Student: The site centres on an arginine in a target strand, whose backbone region lies against the binder's CDR3 loop. The target is a PilZ domain-containing protein from unclassified Xanthomonadaceae: MNSEYRKAPRRRLDFRLEVIDSMTESQVGEILDISATGLKIHSNRPLGIDALFQWRFLMPDTAQPEIVECGIQVIWANPADAGHYTMGVRFIQIGQEMRERLRHWCRQIPL

The starting binder is a nanobody, numbered sequentially rather than by an antibody scheme: QVQLQESGGGLVQAGGSLRLSCAASGNVFGSYYTGWYRQAPGKEREFVAAILYSGGLIYADSVKGRFTISRDNAKNTVYLQMNSLKPEDTAVYYCASNLLRYWGQGTQVTVSS

Structure prediction before any mutation:
């Protein structure tokens, strides 16, 4: 019954989707995969574990562009190529409608 | 700070064509999302067309087949080619970048019957 809530489905992107920091207006990186609870990103920025940020990106579930504004916490970061990182972040603030739309979209083609 | 300037608007008869330009200046991140929006008097601003970060193109249903968005990275400019114009295309056209953080001042397009 509650085992479905242990890990939200994730969906890998077949296209590049940028993430912008809403406080600095800097591009943070690209989304590698997404779930209702967080993102995996590729970035050239060494963000600290547990750091909090306000980010935005396009909702991937619609032909008409809509922006998701979210608060995130960095959960892990690993080096990739020189000067680049992969990072996992969780949403600490995201609109309920946006979270449910992501969950639905991810379930259609799960990792 | 990014600054956007639209140009190319004007008066045109129905069935005609116009090409709008959105030139970006300042510390521009080129290749970021760039979109065209329009607003007719008394109506809410609506989406027209966009180039995504991926290079993908999106069009509103009302303009598909008539409008073409393109980008010239060397000139840091995005274009909107508008063909087969209709009176209902009359509006102020705005470009927006960086996922809607930066907006131009708009250019008027008027399509007469």

Tutor: That arginine is the target's R56, and binder N98 and L99 make backbone hydrogen bonds with it. Every structure and outcome here is a computed prediction, not a laboratory measurement.

Student: Binder I58 grazes target A63, and L100 rests against target I67. Is there any binding benefit from I58L with L100E?

Tutor: None. The pair is a large predicted liability, with no reliable bound arrangement. A charged glutamate may sit poorly against nonpolar I67, but either change could be responsible.

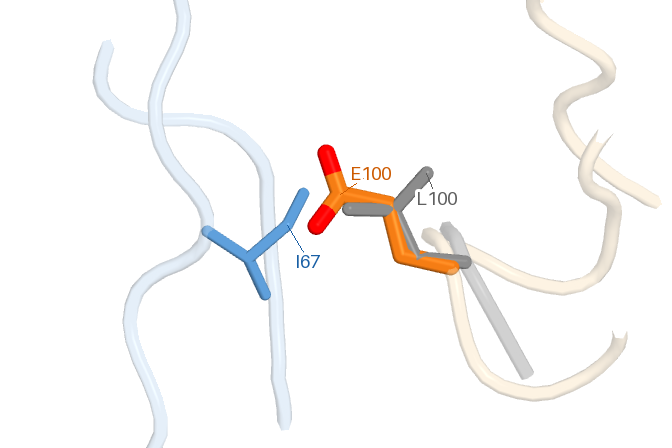
L100E is shown beside target I67, with the old side chain gray, the new one orange and the target's residues blue. Here and below, any dashes link polar atoms that lie close in one sampled model; the description keeps to bonds found in a majority of the models.

Student: Binder Y53 hydrogen-bonds to target R16 and E30, while R101 forms a salt bridge with target E25. How would binding shift with Y53W and R101M?

Tutor: It is predicted to weaken greatly, and the complex is too uncertain to read. Tryptophan lacks tyrosine's hydroxyl and methionine lacks arginine's charge, so both may give up useful polar contacts.

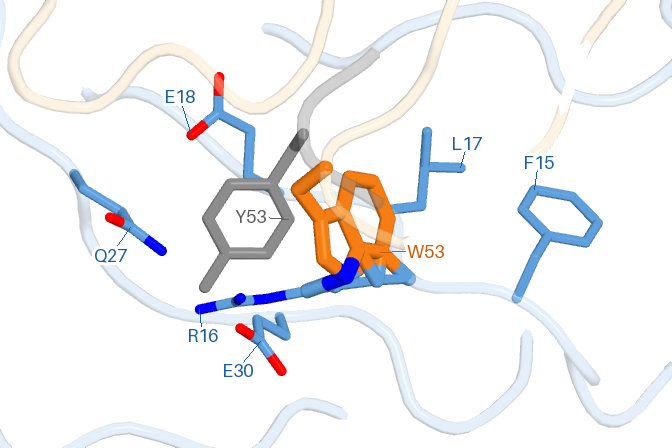
Y53W is shown with target R16, E18, Q27 and E30.

Student: Binder Y32, in CDR1, only brushes target E18 and Q27, and S54, in CDR2, lies against target R16. Is it true that Y32S with S54R would leave binding unaffected?

Tutor: No, predicted binding rises, and this becomes the best design so far. S32 hydrogen-bonds to E18, and R54 forms a salt bridge with target E30 while lying against the similarly charged R16. Binder L99 gains contact with E18, though Y53 loses its hydrogen bond to R16. The new bonds to acidic residues probably outweigh the costs, but neither change can be credited alone.

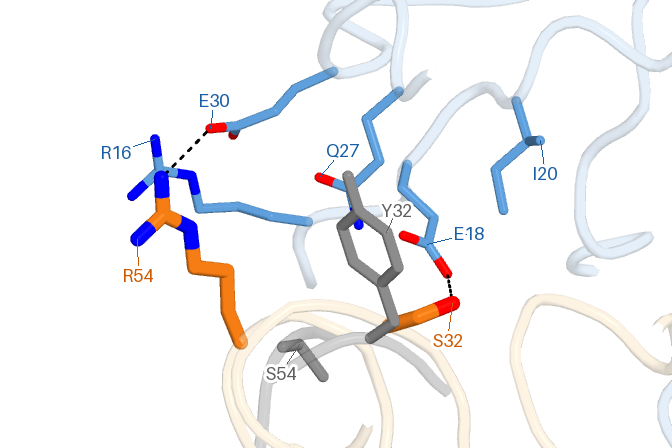
Y32S and S54R are shown with target R16, E18, Q27 and E30.

Student: With those carried forward, binder Y53 touches target E18, Q27 and E30. Is binding lower or higher after Y53Q?

Tutor: Higher, in the prediction, so this variant is now the best design so far. Q53 stays against E18 and hydrogen-bonds to Q27. A slimmer, flexible amide may suit this polar patch better than a ring that no longer makes a hydrogen bond there.

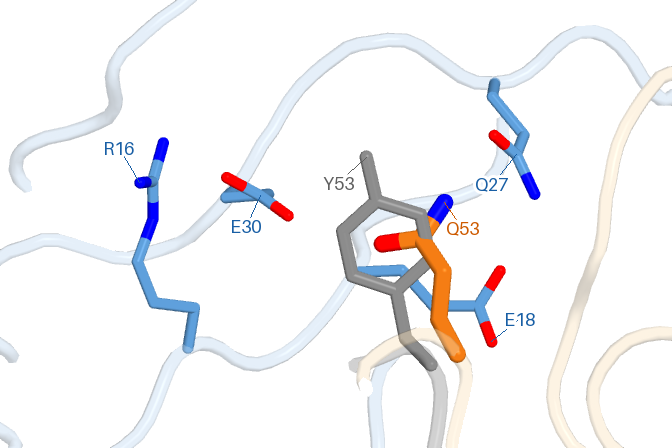
Y53Q is shown with target R16, E18, Q27 and E30.

Student: In that design, binder I58 in CDR2 sits against target P65. Is the nanobody a worse or a better binder after I58S?

Tutor: It is predicted to bind far worse, and cannot be placed with confidence. Proline's ring offers a nonpolar surface, which a small, polar serine probably covers less well than isoleucine.

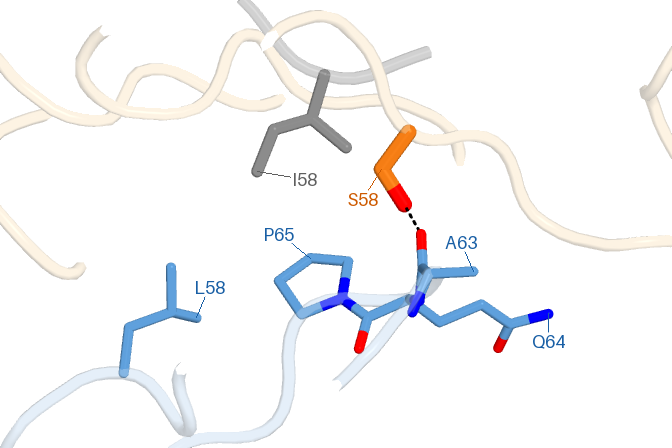
Binder I58S is shown with target L58, A63, Q64 and P65.

Student: Binder R54 pairs with target E30, and Y102 in CDR3 just reaches target E25. Is complex formation favoured or disfavoured by R54S with Y102I?

Tutor: Strongly disfavoured in the model, which finds no dependable pose. Returning to serine removes the charge that pairs with E30, a plausible cause, although Y102I may contribute.

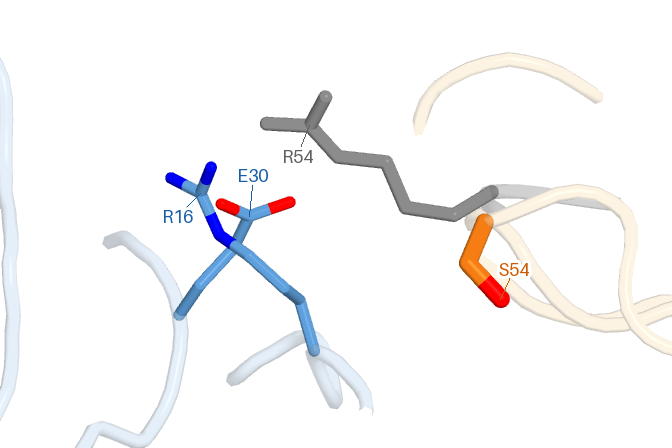
R54S is shown with target R16 and E30, with the variant laid onto the earlier design's pose.

Student: Binder L99 nestles among target E18, I20, R56, F57 and I67, while I58 covers target P65. Does binding gain anything from I58A with L99V?

Tutor: No, the computed penalty is large, and the binding geometry is uncertain. Both changes shorten nonpolar side chains, which could loosen the fit in either place.

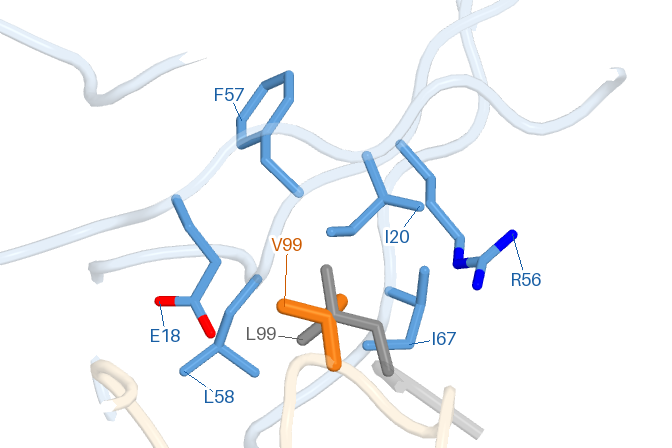
L99V is shown with target E18, I20, R56, F57 and I67.

Student: Binder S32 hydrogen-bonds to target E18, and R101 pairs with target E25. What would happen to binding with S32N and R101M?

Tutor: It is expected to weaken sharply, with no trustworthy complex to inspect. Methionine cannot form the salt bridge, and asparagine may not reproduce serine's hydrogen bond geometry. This variant does not separate those effects.

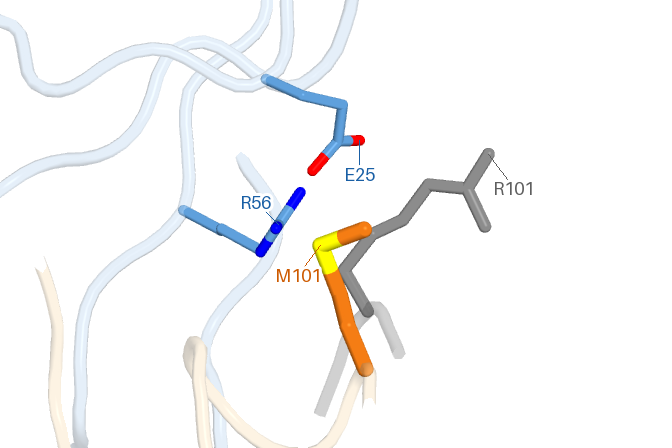
R101M is shown with target E25 and R56.

Student: Would R101Y alone, replacing that partner of target E25, leave binding as it is?

Tutor: No, predicted binding drops a long way. Tyrosine lies against target E25 and R56, but the salt bridge is gone, and binder L99 loses contact with target E18. This suggests that touching E25 is no substitute for complementing its charge.

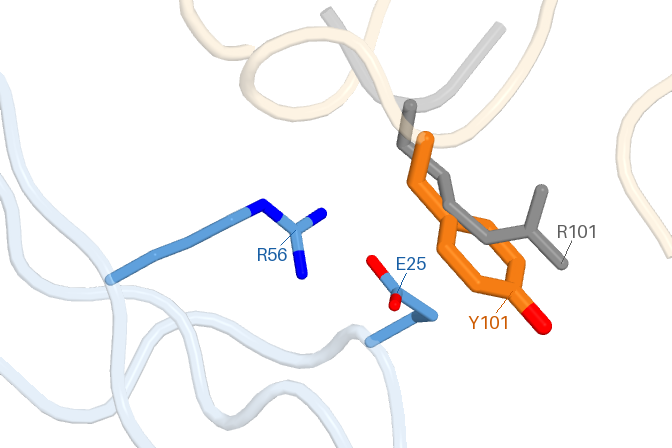
R101Y is shown with target E25 and R56.

Student: Back to binder L99, whose neighbours include target I20, F57 and I67. Is binding higher or lower after L99A?

Tutor: Much lower by prediction, and no convincing pose emerges. Alanine's methyl group is probably too short to reach across the hydrophobic patch that leucine covers.

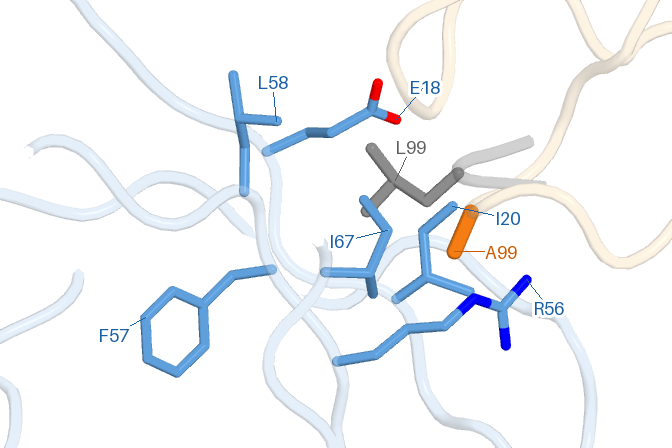
L99A is shown with target I20, R56, F57 and I67, with the variant laid onto the earlier design's pose.

Student: R101N puts an amide where the binder's arginine meets target E25. How does it compare with the best design so far?

Tutor: It is modelled as a far worse binder, without a reliable placement. Asparagine is polar, but short and neutral. Together with the tyrosine result, that points to a need for a positive charge within reach of E25.

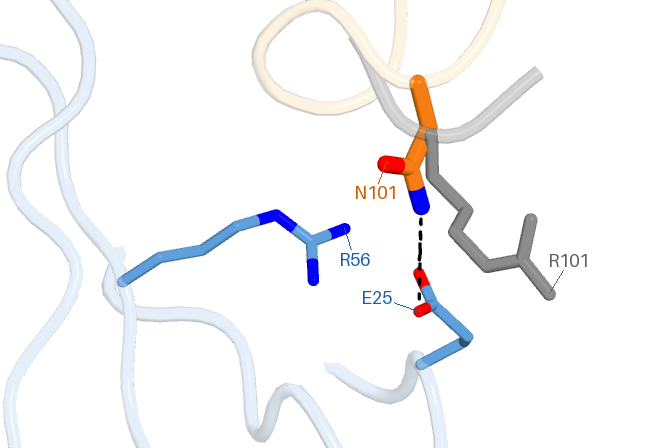
R101N is shown with target E25 and R56.

Student: Binder N98 makes a backbone hydrogen bond with target R56. Does N98V favour or disfavour the complex?

Tutor: It heavily disfavours it in the prediction, even though V98 keeps that bond. Binder S32 and Y33 lose their hydrogen bonds to target E18, and Q53 leaves E18 and gains a hydrogen bond to target E30. Binder R101 also comes against the similarly charged R56. Asparagine may therefore help position the surrounding loops.

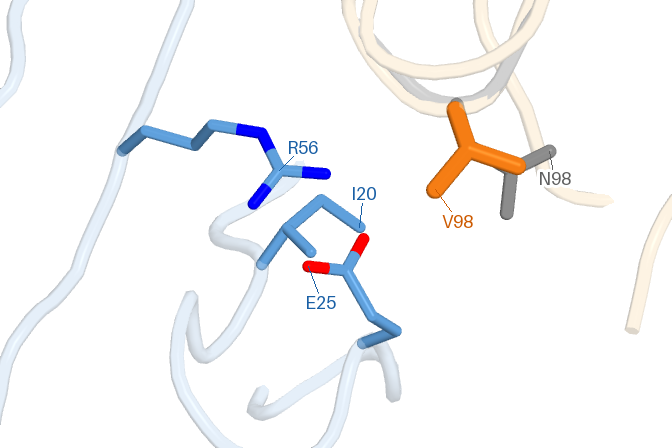
N98V is shown with target I20, E25 and R56.

Student: Is there any benefit from L99V by itself, where the binder's leucine meets target I20, F57 and I67?

Tutor: None. It is a major predicted liability even with binder I58 intact, and the pose is unresolved. Valine is hydrophobic too, but shorter and branched nearer the backbone, so reach and shape seem to matter.

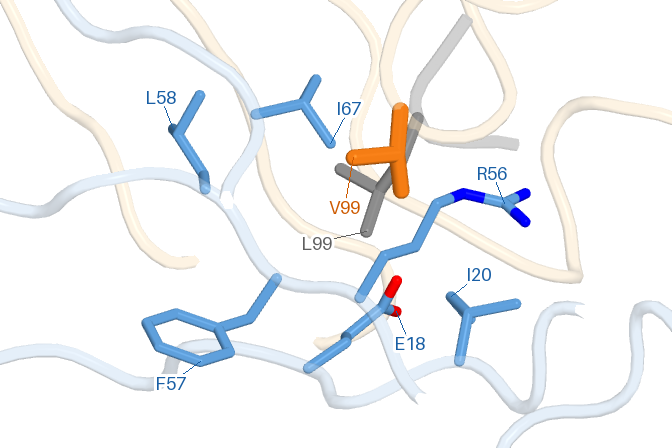
L99V is shown with target I20, R56, F57 and I67.

Student: Binder Y33 leans on target P65 and makes a backbone hydrogen bond with target E18, while L52 in CDR2 skims target L17 and L58. How would binding respond to Y33H with L52M?

Tutor: It is predicted to fall steeply, leaving no clear interface. Histidine's smaller, more polar ring may cover P65 poorly, though the methionine could also be at fault.

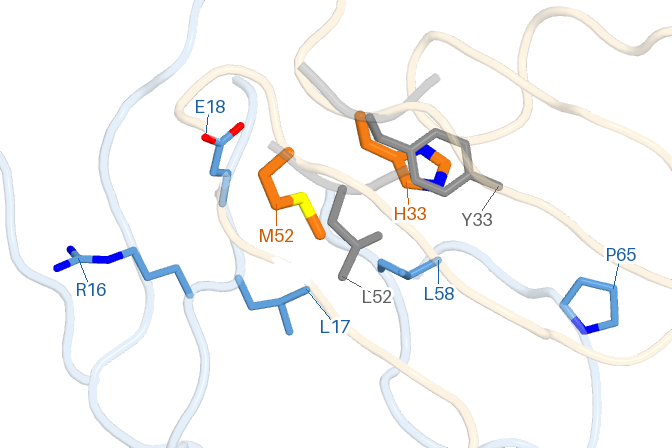
Y33H and L52M are shown with target L17, E18, L58 and P65.

Student: Binder R54 lies by target R16 and E30, and L99 occupies the patch around target F57. Would binding be unchanged by R54W with L99Y?

Tutor: No, computed binding drops greatly, and the nanobody has no well-defined position. Tryptophan cannot make the salt bridge to E30, and tyrosine may be too bulky for leucine's place. Either could account for it.

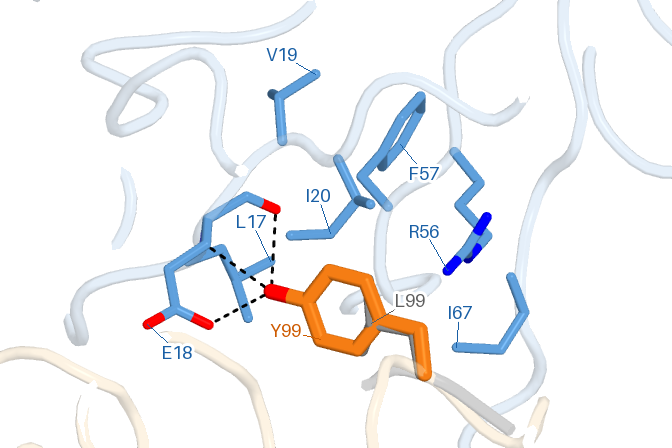
L99Y is shown with target E18, I20, R56, F57 and I67.

Student: Binder Y33 contacts target E18 and P65, and Y102 lightly touches target E25. Is binding lower or higher after Y33T with Y102E?

Tutor: Far lower, as modelled, with no dependable contacts to examine. Threonine removes the ring beside P65, and glutamate may be repelled by E25, but their contributions are unknown.

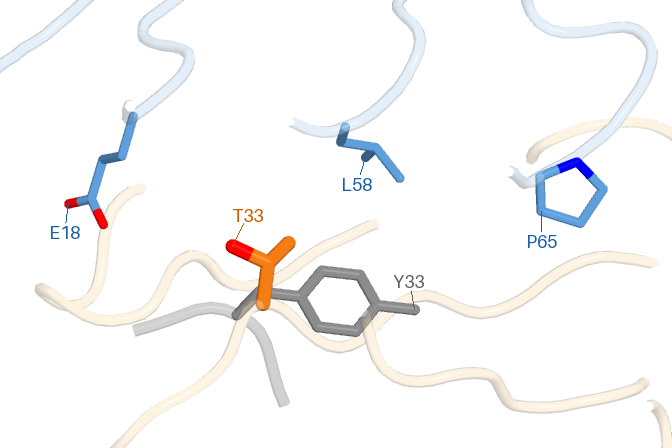
Y33T is shown with target E18, L58 and P65.

Student: Binder S32 and Y33 both hydrogen-bond to target E18, with Y33 also against target P65. Do S32D and Y33F make a worse or a better binder?

Tutor: A much worse one by prediction, again without a credible pose. Aspartate brings a negative charge beside E18, so repulsion is plausible. Phenylalanine keeps the ring, but losing the hydroxyl may matter too.

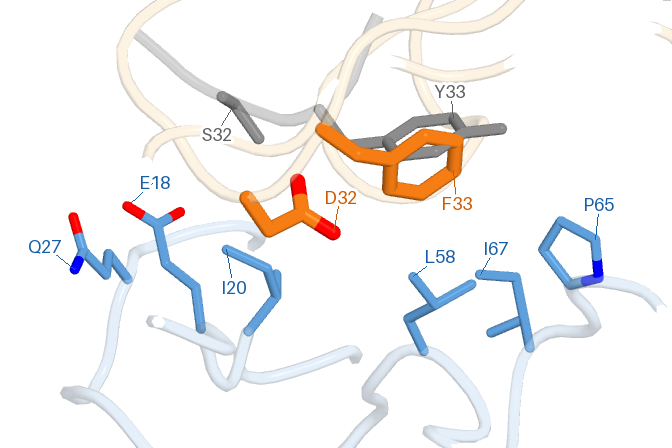
S32D and Y33F are shown with target E18, Q27, L58 and P65.

Student: Which design is best overall?

Tutor: The one carrying Y32S, Y53Q and S54R, which has a confidently modelled interface and is predicted to bind far better than the start: QVQLQESGGGLVQAGGSLRLSCAASGNVFGSSYTGWYRQAPGKEREFVAAILQRGGLIYADSVKGRFTISRDNAKNTVYLQMNSLKPEDTAVYYCASNLLRYWGQGTQVTVSS

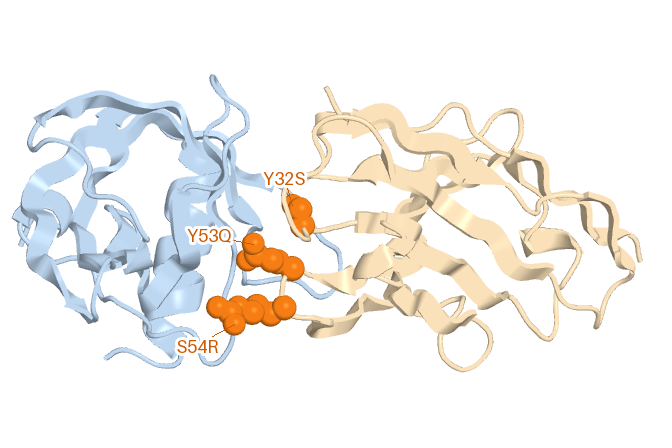
The whole final complex is shown with the target pale blue, the binder pale orange and the side chains that differ from the start as orange spheres.

Student: So what does this target want from a binder?

Tutor: The predictions favour well-fitted nonpolar contacts alongside partners for the target's glutamates. Binder L99 covers target I20, F57 and I67, with L100 also against I67, while binder Y33, framework F47 and I58 gather around target P65. On the polar side, they favour a small hydrogen bond donor at binder position 32 for target E18, glutamine at 53 for target Q27, and arginines at 54 and 101 for target E30 and E25. Binder N98 and L99 supply backbone hydrogen bonds with target R56.

They argue against shortening L99, putting a small polar residue at binder position 58, removing the charge at 101, or replacing N98 with valine. Acidic residues at 32, 100 and 102 and replacements for Y33 also look unfavourable, although that evidence comes only from paired changes.